Engineer: The target's only histidine sits at the site, beside an arginine. The protein is a UTRA domain-containing protein from Streptomyces, possibly just one domain of it.

Target sequence: MRALTQDIAIEDNAPYYLLEVTRQPGQKDEITEDVMSGAAVREAIVLELAVGTGEIEQNDPSEVVVRWTHRGQTTRSCTYSKVC

Starting minibinder: SRARREALEEIRRELLALYPEASRRLRAGEEDPEDVLFDHRERLRRARRDGLRRYRSRMSERDLGEAKIGGERIFLAVQMAAMELHRELEAAA

This is the structural model for those sequences.
């Protein structure tokens, strides 16, 4: 388990747009969109990474990307984009 | 709010109900544990999503946001139980 909470570039008081894409064999990609506070984004990322399978692919204040893989294939990605 | 509490109670019940099959598969030792844990995680995520969808129209946007975080906490707990069981089985071997 990695302790990445201090390294996540999310600004707690800013709103973020979530785009979540889930890929499953034999099914269409599933897309979920939402708006979250930066604090909620940080908590969601910390909780997901505690499971130990996801990795931060991009980590900057305007956009954070978390990606999940299995057997070398992306199975889920979450893009959190700061709302200007 | 009552709808948020009901959503989380149902999500908790449904996610916990998935654990026995994952436990059985891990204990049987007939599959790659990484595949069992991945499949379990995917089943948990789908069940959480479906549970939130059933209550979506009955919650405000704020309640829905809080329910998503609560659902993530339940997801983490149930997935971690399966991961801990796997570690214990490996240590016993």
């Amino acid at each position: 388990m990695r302790a990445l909470t201090q390294d996540i570039a999310i600004e707690d008081n800013a709103p973020y747009y979530l785009l979540e894409v889930t890929r499953q064999p034999g099914q269409k990609d599933e897309i979920t969109e939402d708006v979250m506070s930066g604090a909620a984004v940080r908590e969601a990322i910390v909780l997901e990474l505690a499971v130990g399978t996801g990795e931060i692919e991009q980590n900057d204040p305007s956009e954070v990307v978390v990606r999940w893989t299995h057997r070398g294939q992306t199975t889920r990605s979450c893009t959190y984009s700061k709302v200007c | 709010s009552r709808a948020r509490r009901e959503a989380l109670e149902e999500i908790r019940r449904e996610l916990l109900a998935l654990y026995p099959e994952a436990s059985r598969r891990l204990r049987a030792g007939e599959e790659d544990p990484e595949d069992v844990l991945f499949d379990h995680r995917e089943r948990l995520r789908r069940a959480r999503r479906d549970g939130l969808r059933r209550y979506r129209s009955r919650m405000s946007e704020r309640d829905l946001g809080e329910a998503k975080i609560g659902g993530e906490r339940i997801f983490l707990a149930v997935q971690m139980a399966a991961m801990e069981l796997h570690r214990e089985l490996e240590a016993a071997a």

How do they meet?

Analyst: Binder helix 2 reaches that pair, target His70 and Arg71, while helix 3 lies against a target helix carrying Glu43, Leu47, Glu48 and Val51. Every structure and binding outcome here is a prediction from a modelled interface, not a measurement.

Engineer: Binder Lys68, in helix 3, forms a salt bridge with target Asp34. If the parent, our best design so far, acquires Lys68Pro, which way does binding move?

Analyst: Downward, most likely. No reliable pose emerges. Proline cannot keep the charge pair and probably distorts the helix too.

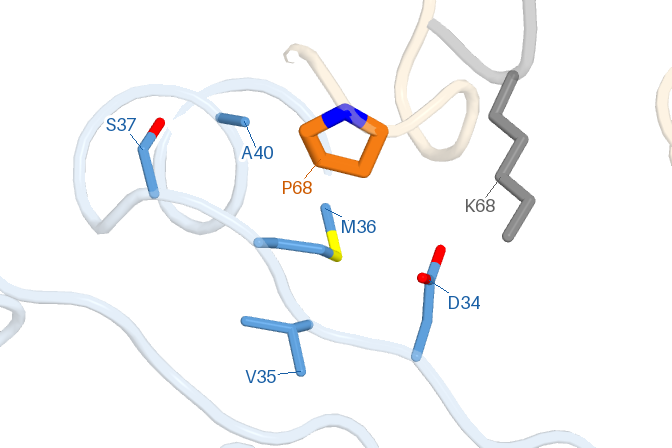
Lys68Pro overlaid on the parent's pose near target Asp34, Val35 and Met36, with old side chains gray, new ones orange and target residues blue. Throughout, dashed lines are the polar contacts of just the one model drawn; the description keeps to bonds found in a majority of the models.

Engineer: Binder Leu76, also in helix 3, rests against target Ala50 and Val51. Does Leu76Gly count as a gain in binding?

Analyst: No, a large loss is predicted, and the binder's placement becomes uncertain. Glycine presumably leaves that hydrophobic patch uncovered and loosens the helix.

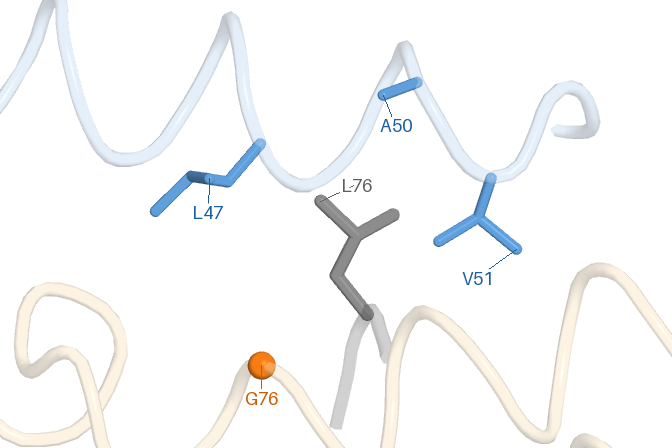
Leu76Gly overlaid on the parent's pose near target Leu47, Ala50 and Val51.

Engineer: Nearby, binder Phe75 leans on target Val51, which Gln79 only grazes. What is expected of Phe75Tyr+Gln79Ala?

Analyst: Likely improved binding, so this mutant becomes the parent. Tyr75 lies against target Glu48, while Ala79 has no lasting contact. Binder Ile69, Leu76 and Met80 pick up target Ala40, Leu47 and Val51 respectively, and Arg73 leaves Leu47. The helix may settle better, though neither change can be credited alone.

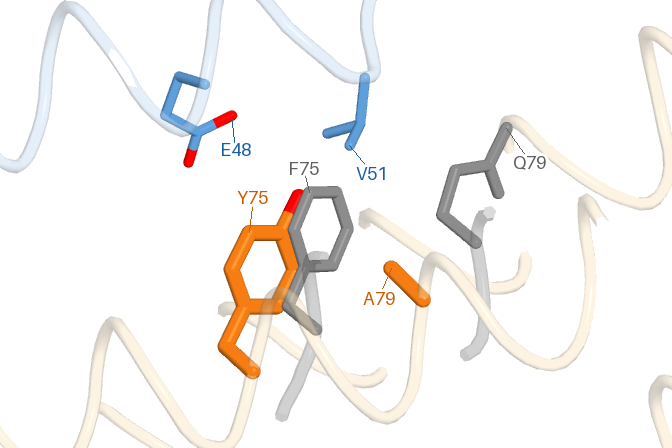
Phe75Tyr+Gln79Ala with target Glu48 and Val51.

Engineer: Binder Phe38, in helix 2, sits against target His70 and Thr75, and Leu76 now covers Leu47 and Val51. Is binding lost with Phe38His+Leu76Gly?

Analyst: Yes, predicted binding declines sharply, with no dependable pose. Leu76Gly is already very damaging alone, so this says little about histidine at 38.

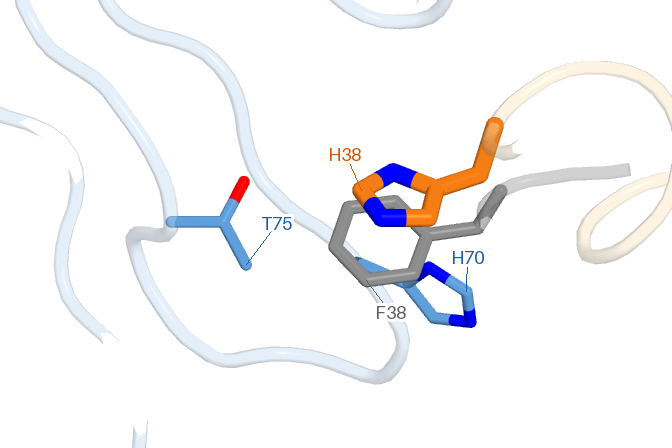
Phe38His with target His70 and Thr75.

Engineer: Binder Glu72, in helix 3, touches target Ala44 and sits near the like-charged Glu48. Does Glu72Trp make a weaker binder?

Analyst: Yes, weaker in the model. Trp72 contacts target Leu47 and Glu48, but binder Tyr75 loses Glu48. The bulky ring may crowd its neighbour, outweighing any relief from repulsion.

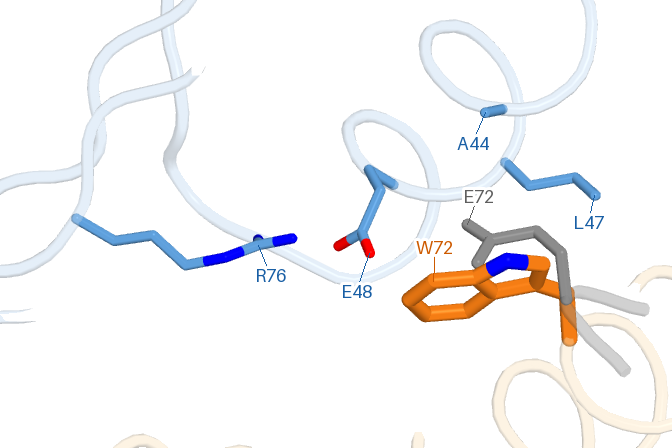
Glu72Trp with target Ala44, Leu47, Glu48 and Arg76.

Engineer: Next door, binder Arg73 pairs with target Glu43. Is Arg73Trp stronger or weaker than the parent?

Analyst: Neither, it is predicted to be about on par, and the parent stays. Trp73 hydrogen-bonds to Glu43 and rests on Leu47, which binder Glu72 also reaches. Meanwhile binder Tyr75 loses Glu48 and Met80 loses Val51, so gains and losses seem to cancel.

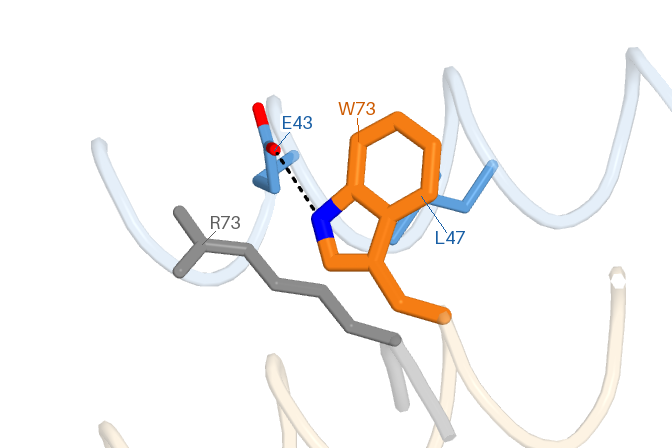
Arg73Trp with target Glu43 and Leu47.

Engineer: Binder Ala77, in helix 3, has no regular contact with the target. Where would Ala77Ser move binding?

Analyst: Upward, most likely, and the change is carried forward. Ser77 has no regular contact either, so the contacts do not explain the gain.

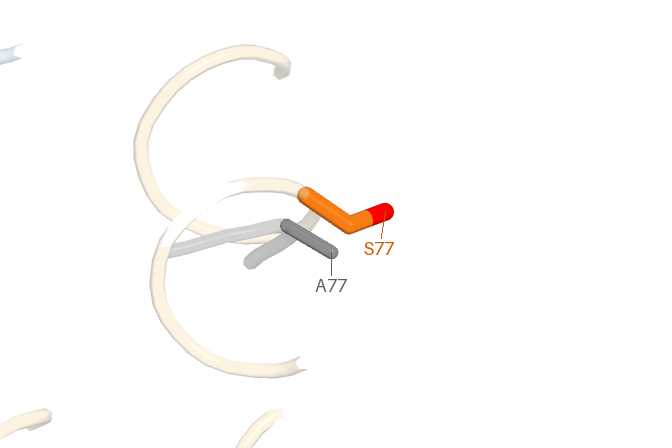
Ala77Ser, with no target residue near enough to draw.

Engineer: Binder Leu15, in helix 1, is off the interface. Arg48, in helix 2, bridges to target Glu48 while lying near target Arg76. Is Leu15Ala+Arg48Val a gain?

Analyst: No, it loses much of its predicted binding and has no trustworthy pose. Valine cannot form the bridge, and alanine may weaken the binder's core. Either could be responsible.

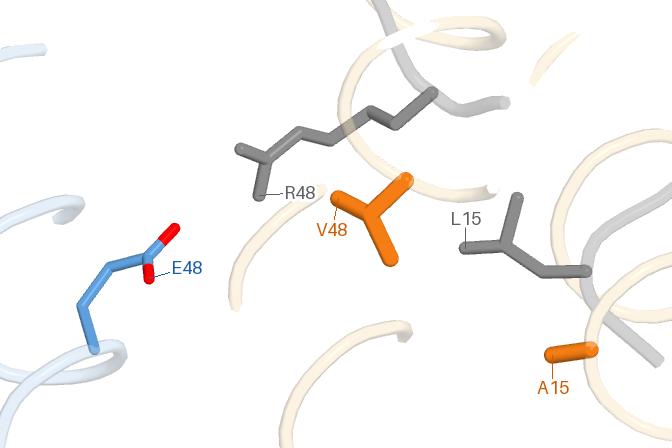
Leu15Ala+Arg48Val overlaid on the parent's pose near target Glu48.

Engineer: In helix 2, binder Arg41 lies against target Val51 and hydrogen-bonds to its backbone, while Arg49 pairs with target Glu30. What is the expectation for Arg41Tyr+Arg49Leu?

Analyst: Likely impaired binding. Neither new residue keeps a hold on the target. Binder Arg46 takes up Glu30, but Arg48 loses its bridge and Tyr75 loses Val51. Long, charged side chains seem better suited to reaching these partners.

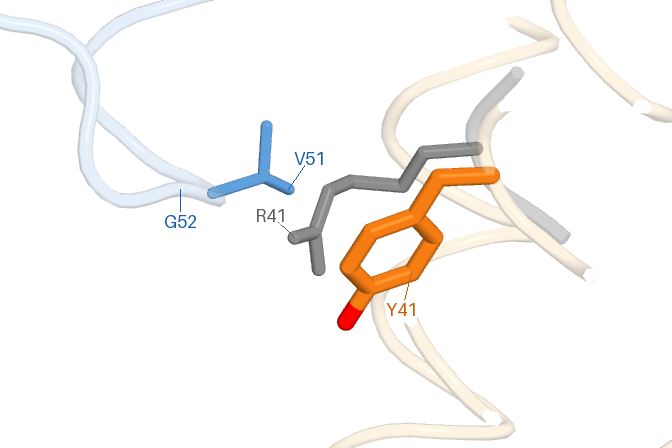
Arg41Tyr with target Val51 and Gly52.

Engineer: Binder Arg49 still pairs with target Glu30, and Leu76 covers Leu47 and Val51. Is binding lost with Arg49Ser+Leu76Asp?

Analyst: Yes, a steep decline is predicted, without a reliable pose. Burying a carboxylate against hydrophobic residues is probably costly, though losing the arginine may contribute.

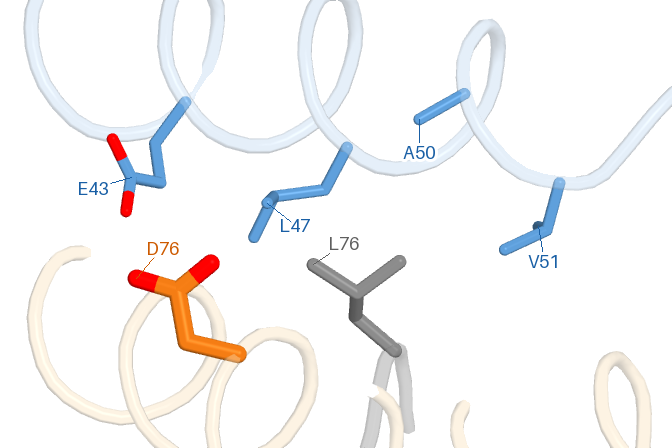
Leu76Asp overlaid on the parent's pose near target Glu43, Leu47, Ala50 and Val51.

Engineer: Neither binder Tyr19, in helix 1, nor Gly65, in helix 3, consistently touches the target. Does Tyr19His+Gly65Asn weaken binding?

Analyst: No, it is predicted to be far stronger, and this mutant becomes the parent. Asn65 rests on target Ser37 and hydrogen-bonds to its backbone. Binder Ile69 gains Ala39 and Glu72 gains Glu43, while His19 stays off the interface. A new anchor at 65 is the plausible explanation, but the pair is not separated.

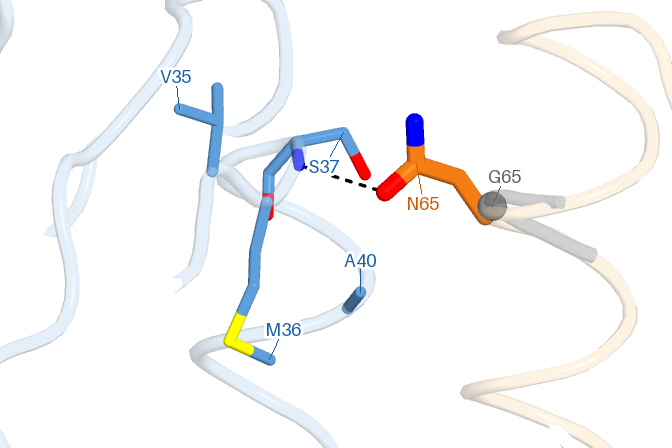
Gly65Asn with target Val35, Met36, Ser37 and Ala40.

Engineer: Binder Tyr75 now spans target Glu48 and Val51, and Leu76 sits on Leu47. Is Tyr75Glu+Leu76Ala stronger or weaker?

Analyst: Much weaker, by prediction. The pose shifts, Glu75 finds no stable partner, and Ala76 only brushes target Glu43 and Leu47. Binder Asn65 loses Ser37, and Lys68 loses Asp34. Shrinking the hydrophobic surface while adding an acid near Glu48 probably unseats the helix.

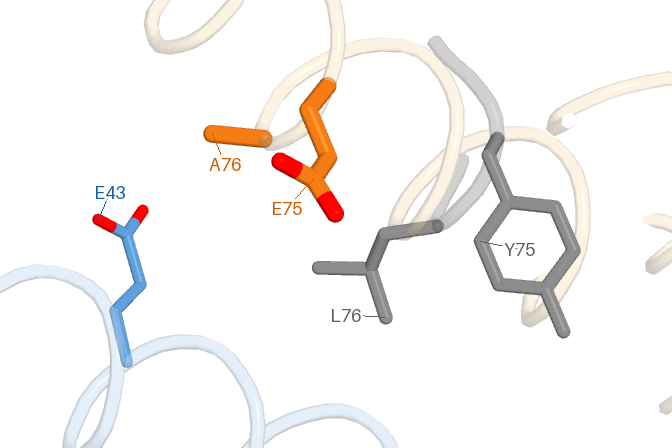
Tyr75Glu+Leu76Ala near target Glu43, with the parent overlaid on the mutant's pose.

Engineer: Binder Phe38 lies against target His70 and Thr75, and Asn65 holds Ser37. Which way would Phe38Pro+Asn65Arg take binding?

Analyst: Far downward, most likely, with no credible pose. Proline may disrupt helix 2, and arginine may be too large for the spot beside Ser37. Their effects cannot be told apart.

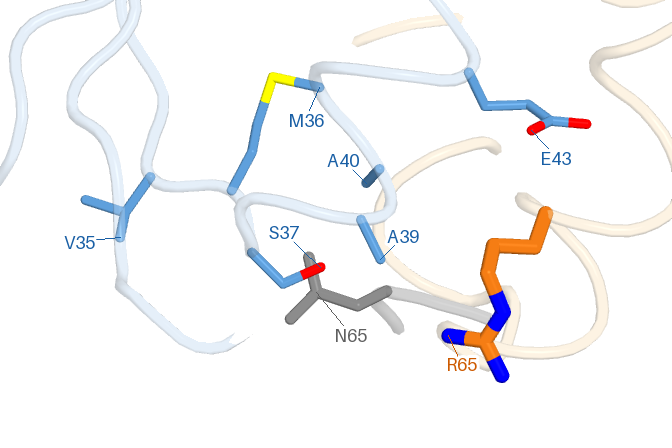
Asn65Arg overlaid on the parent's pose near target Met36, Ser37, Ala40 and Glu43.

Engineer: Binder Asp35, in helix 2, hydrogen-bonds to target His70 and bridges to Arg71, while Tyr75 covers Glu48 and Val51. Should Asp35Lys+Tyr75Met be considered a gain?

Analyst: No, the model predicts a heavy loss and cannot place the binder with confidence. Lysine would put a positive charge against Arg71, and methionine gives up the flat ring. Both may matter.

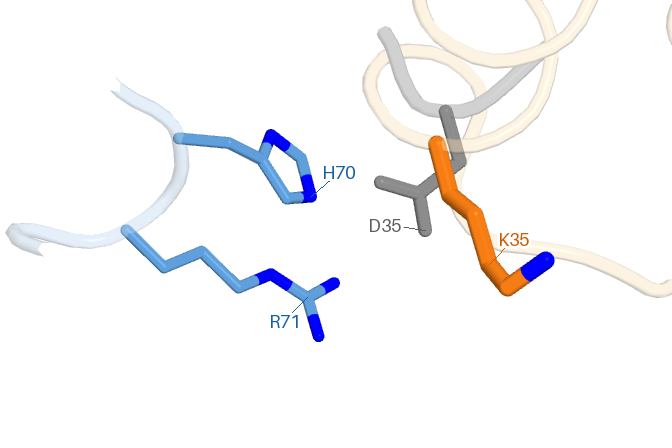
Asp35Lys with target His70 and Arg71.

Engineer: Binder Lys68 now bridges to target Asp34, hydrogen-bonds to the Val35 backbone and lies along Met36. Met80, further along helix 3, skims Val51. What is expected of Lys68Met+Met80Lys?

Analyst: Likely severely impaired binding. Met68 retains only Met36, and Lys80 makes no lasting contact. Binder Asn65 trades its packing on Ser37 for Ala40, Glu72 gains Leu47, and Arg41 lets go of Val51. Losing the amine at 68 is a likely cause, though the new charge at 80 may share the blame.

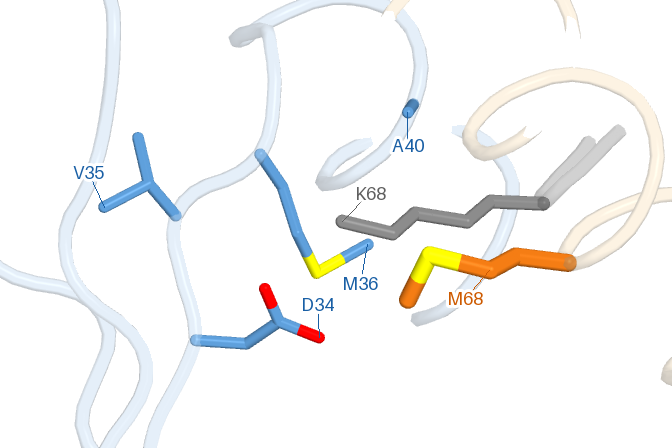
Lys68Met with target Asp34, Val35, Met36 and Ala40.

Engineer: Binder Asp32, in a loop, pairs with target Arg71, and Glu34, in helix 2, just reaches His70 and Arg71. Is binding lost with Asp32Ala+Glu34Val?

Analyst: Yes, predicted binding falls greatly, and no pose is convincing. Removing both acids probably strips away much of the attraction to Arg71.

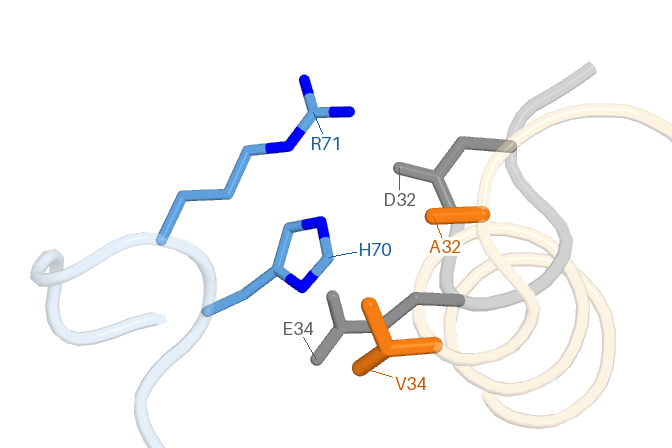
Asp32Ala+Glu34Val with target His70 and Arg71.

Engineer: Which design comes out best overall?

Analyst: The one carrying Tyr19His+Gly65Asn+Phe75Tyr+Ala77Ser+Gln79Ala. It has a confidently modelled interface and is predicted to bind far better than the start.

Final sequence: SRARREALEEIRRELLALHPEASRRLRAGEEDPEDVLFDHRERLRRARRDGLRRYRSRMSERDLNEAKIGGERIYLSVAMAAMELHRELEAAA

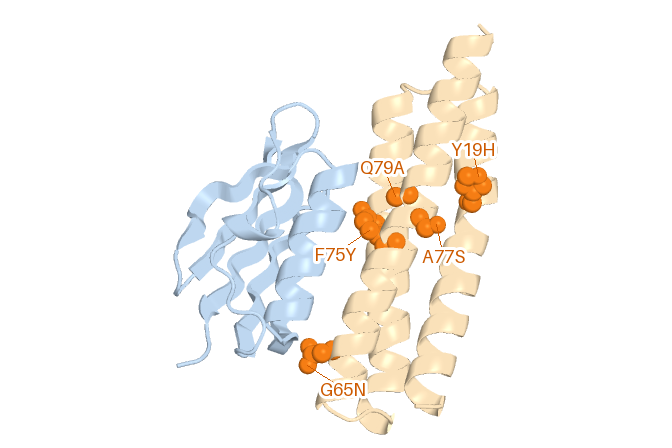
The whole final complex, with the target pale blue, the binder pale orange and side chains that differ from the start as orange spheres.

Engineer: So what does this target want from a binder?

Analyst: The predictions favor a hydrophobic patch flanked by matched polar contacts. On binder helix 3, that means leucine at 76 against target Leu47, tyrosine at 75 across Glu48 and Val51, and isoleucine at 69 over Ala39 and Ala40. They also favor lysine at 68 for target Asp34 and asparagine at 65 for the Ser37 backbone. Position 73 accepts arginine or tryptophan beside Glu43, and serine is preferred to alanine at 77 for unclear reasons.

In and just before helix 2, they favor acids at 32 and 35 facing target Arg71, phenylalanine at 38 against His70, and arginines at 41, 48 and 49 for Val51, Glu48 and Glu30. That evidence comes from paired changes, so each individual role is less certain.

They argue against glycine at 76, proline at 68 and tryptophan at 72. More tentatively, they also discourage alanine at 76, acids at 75 or 76, an uncharged side chain at 68, and a positive charge facing target Arg71.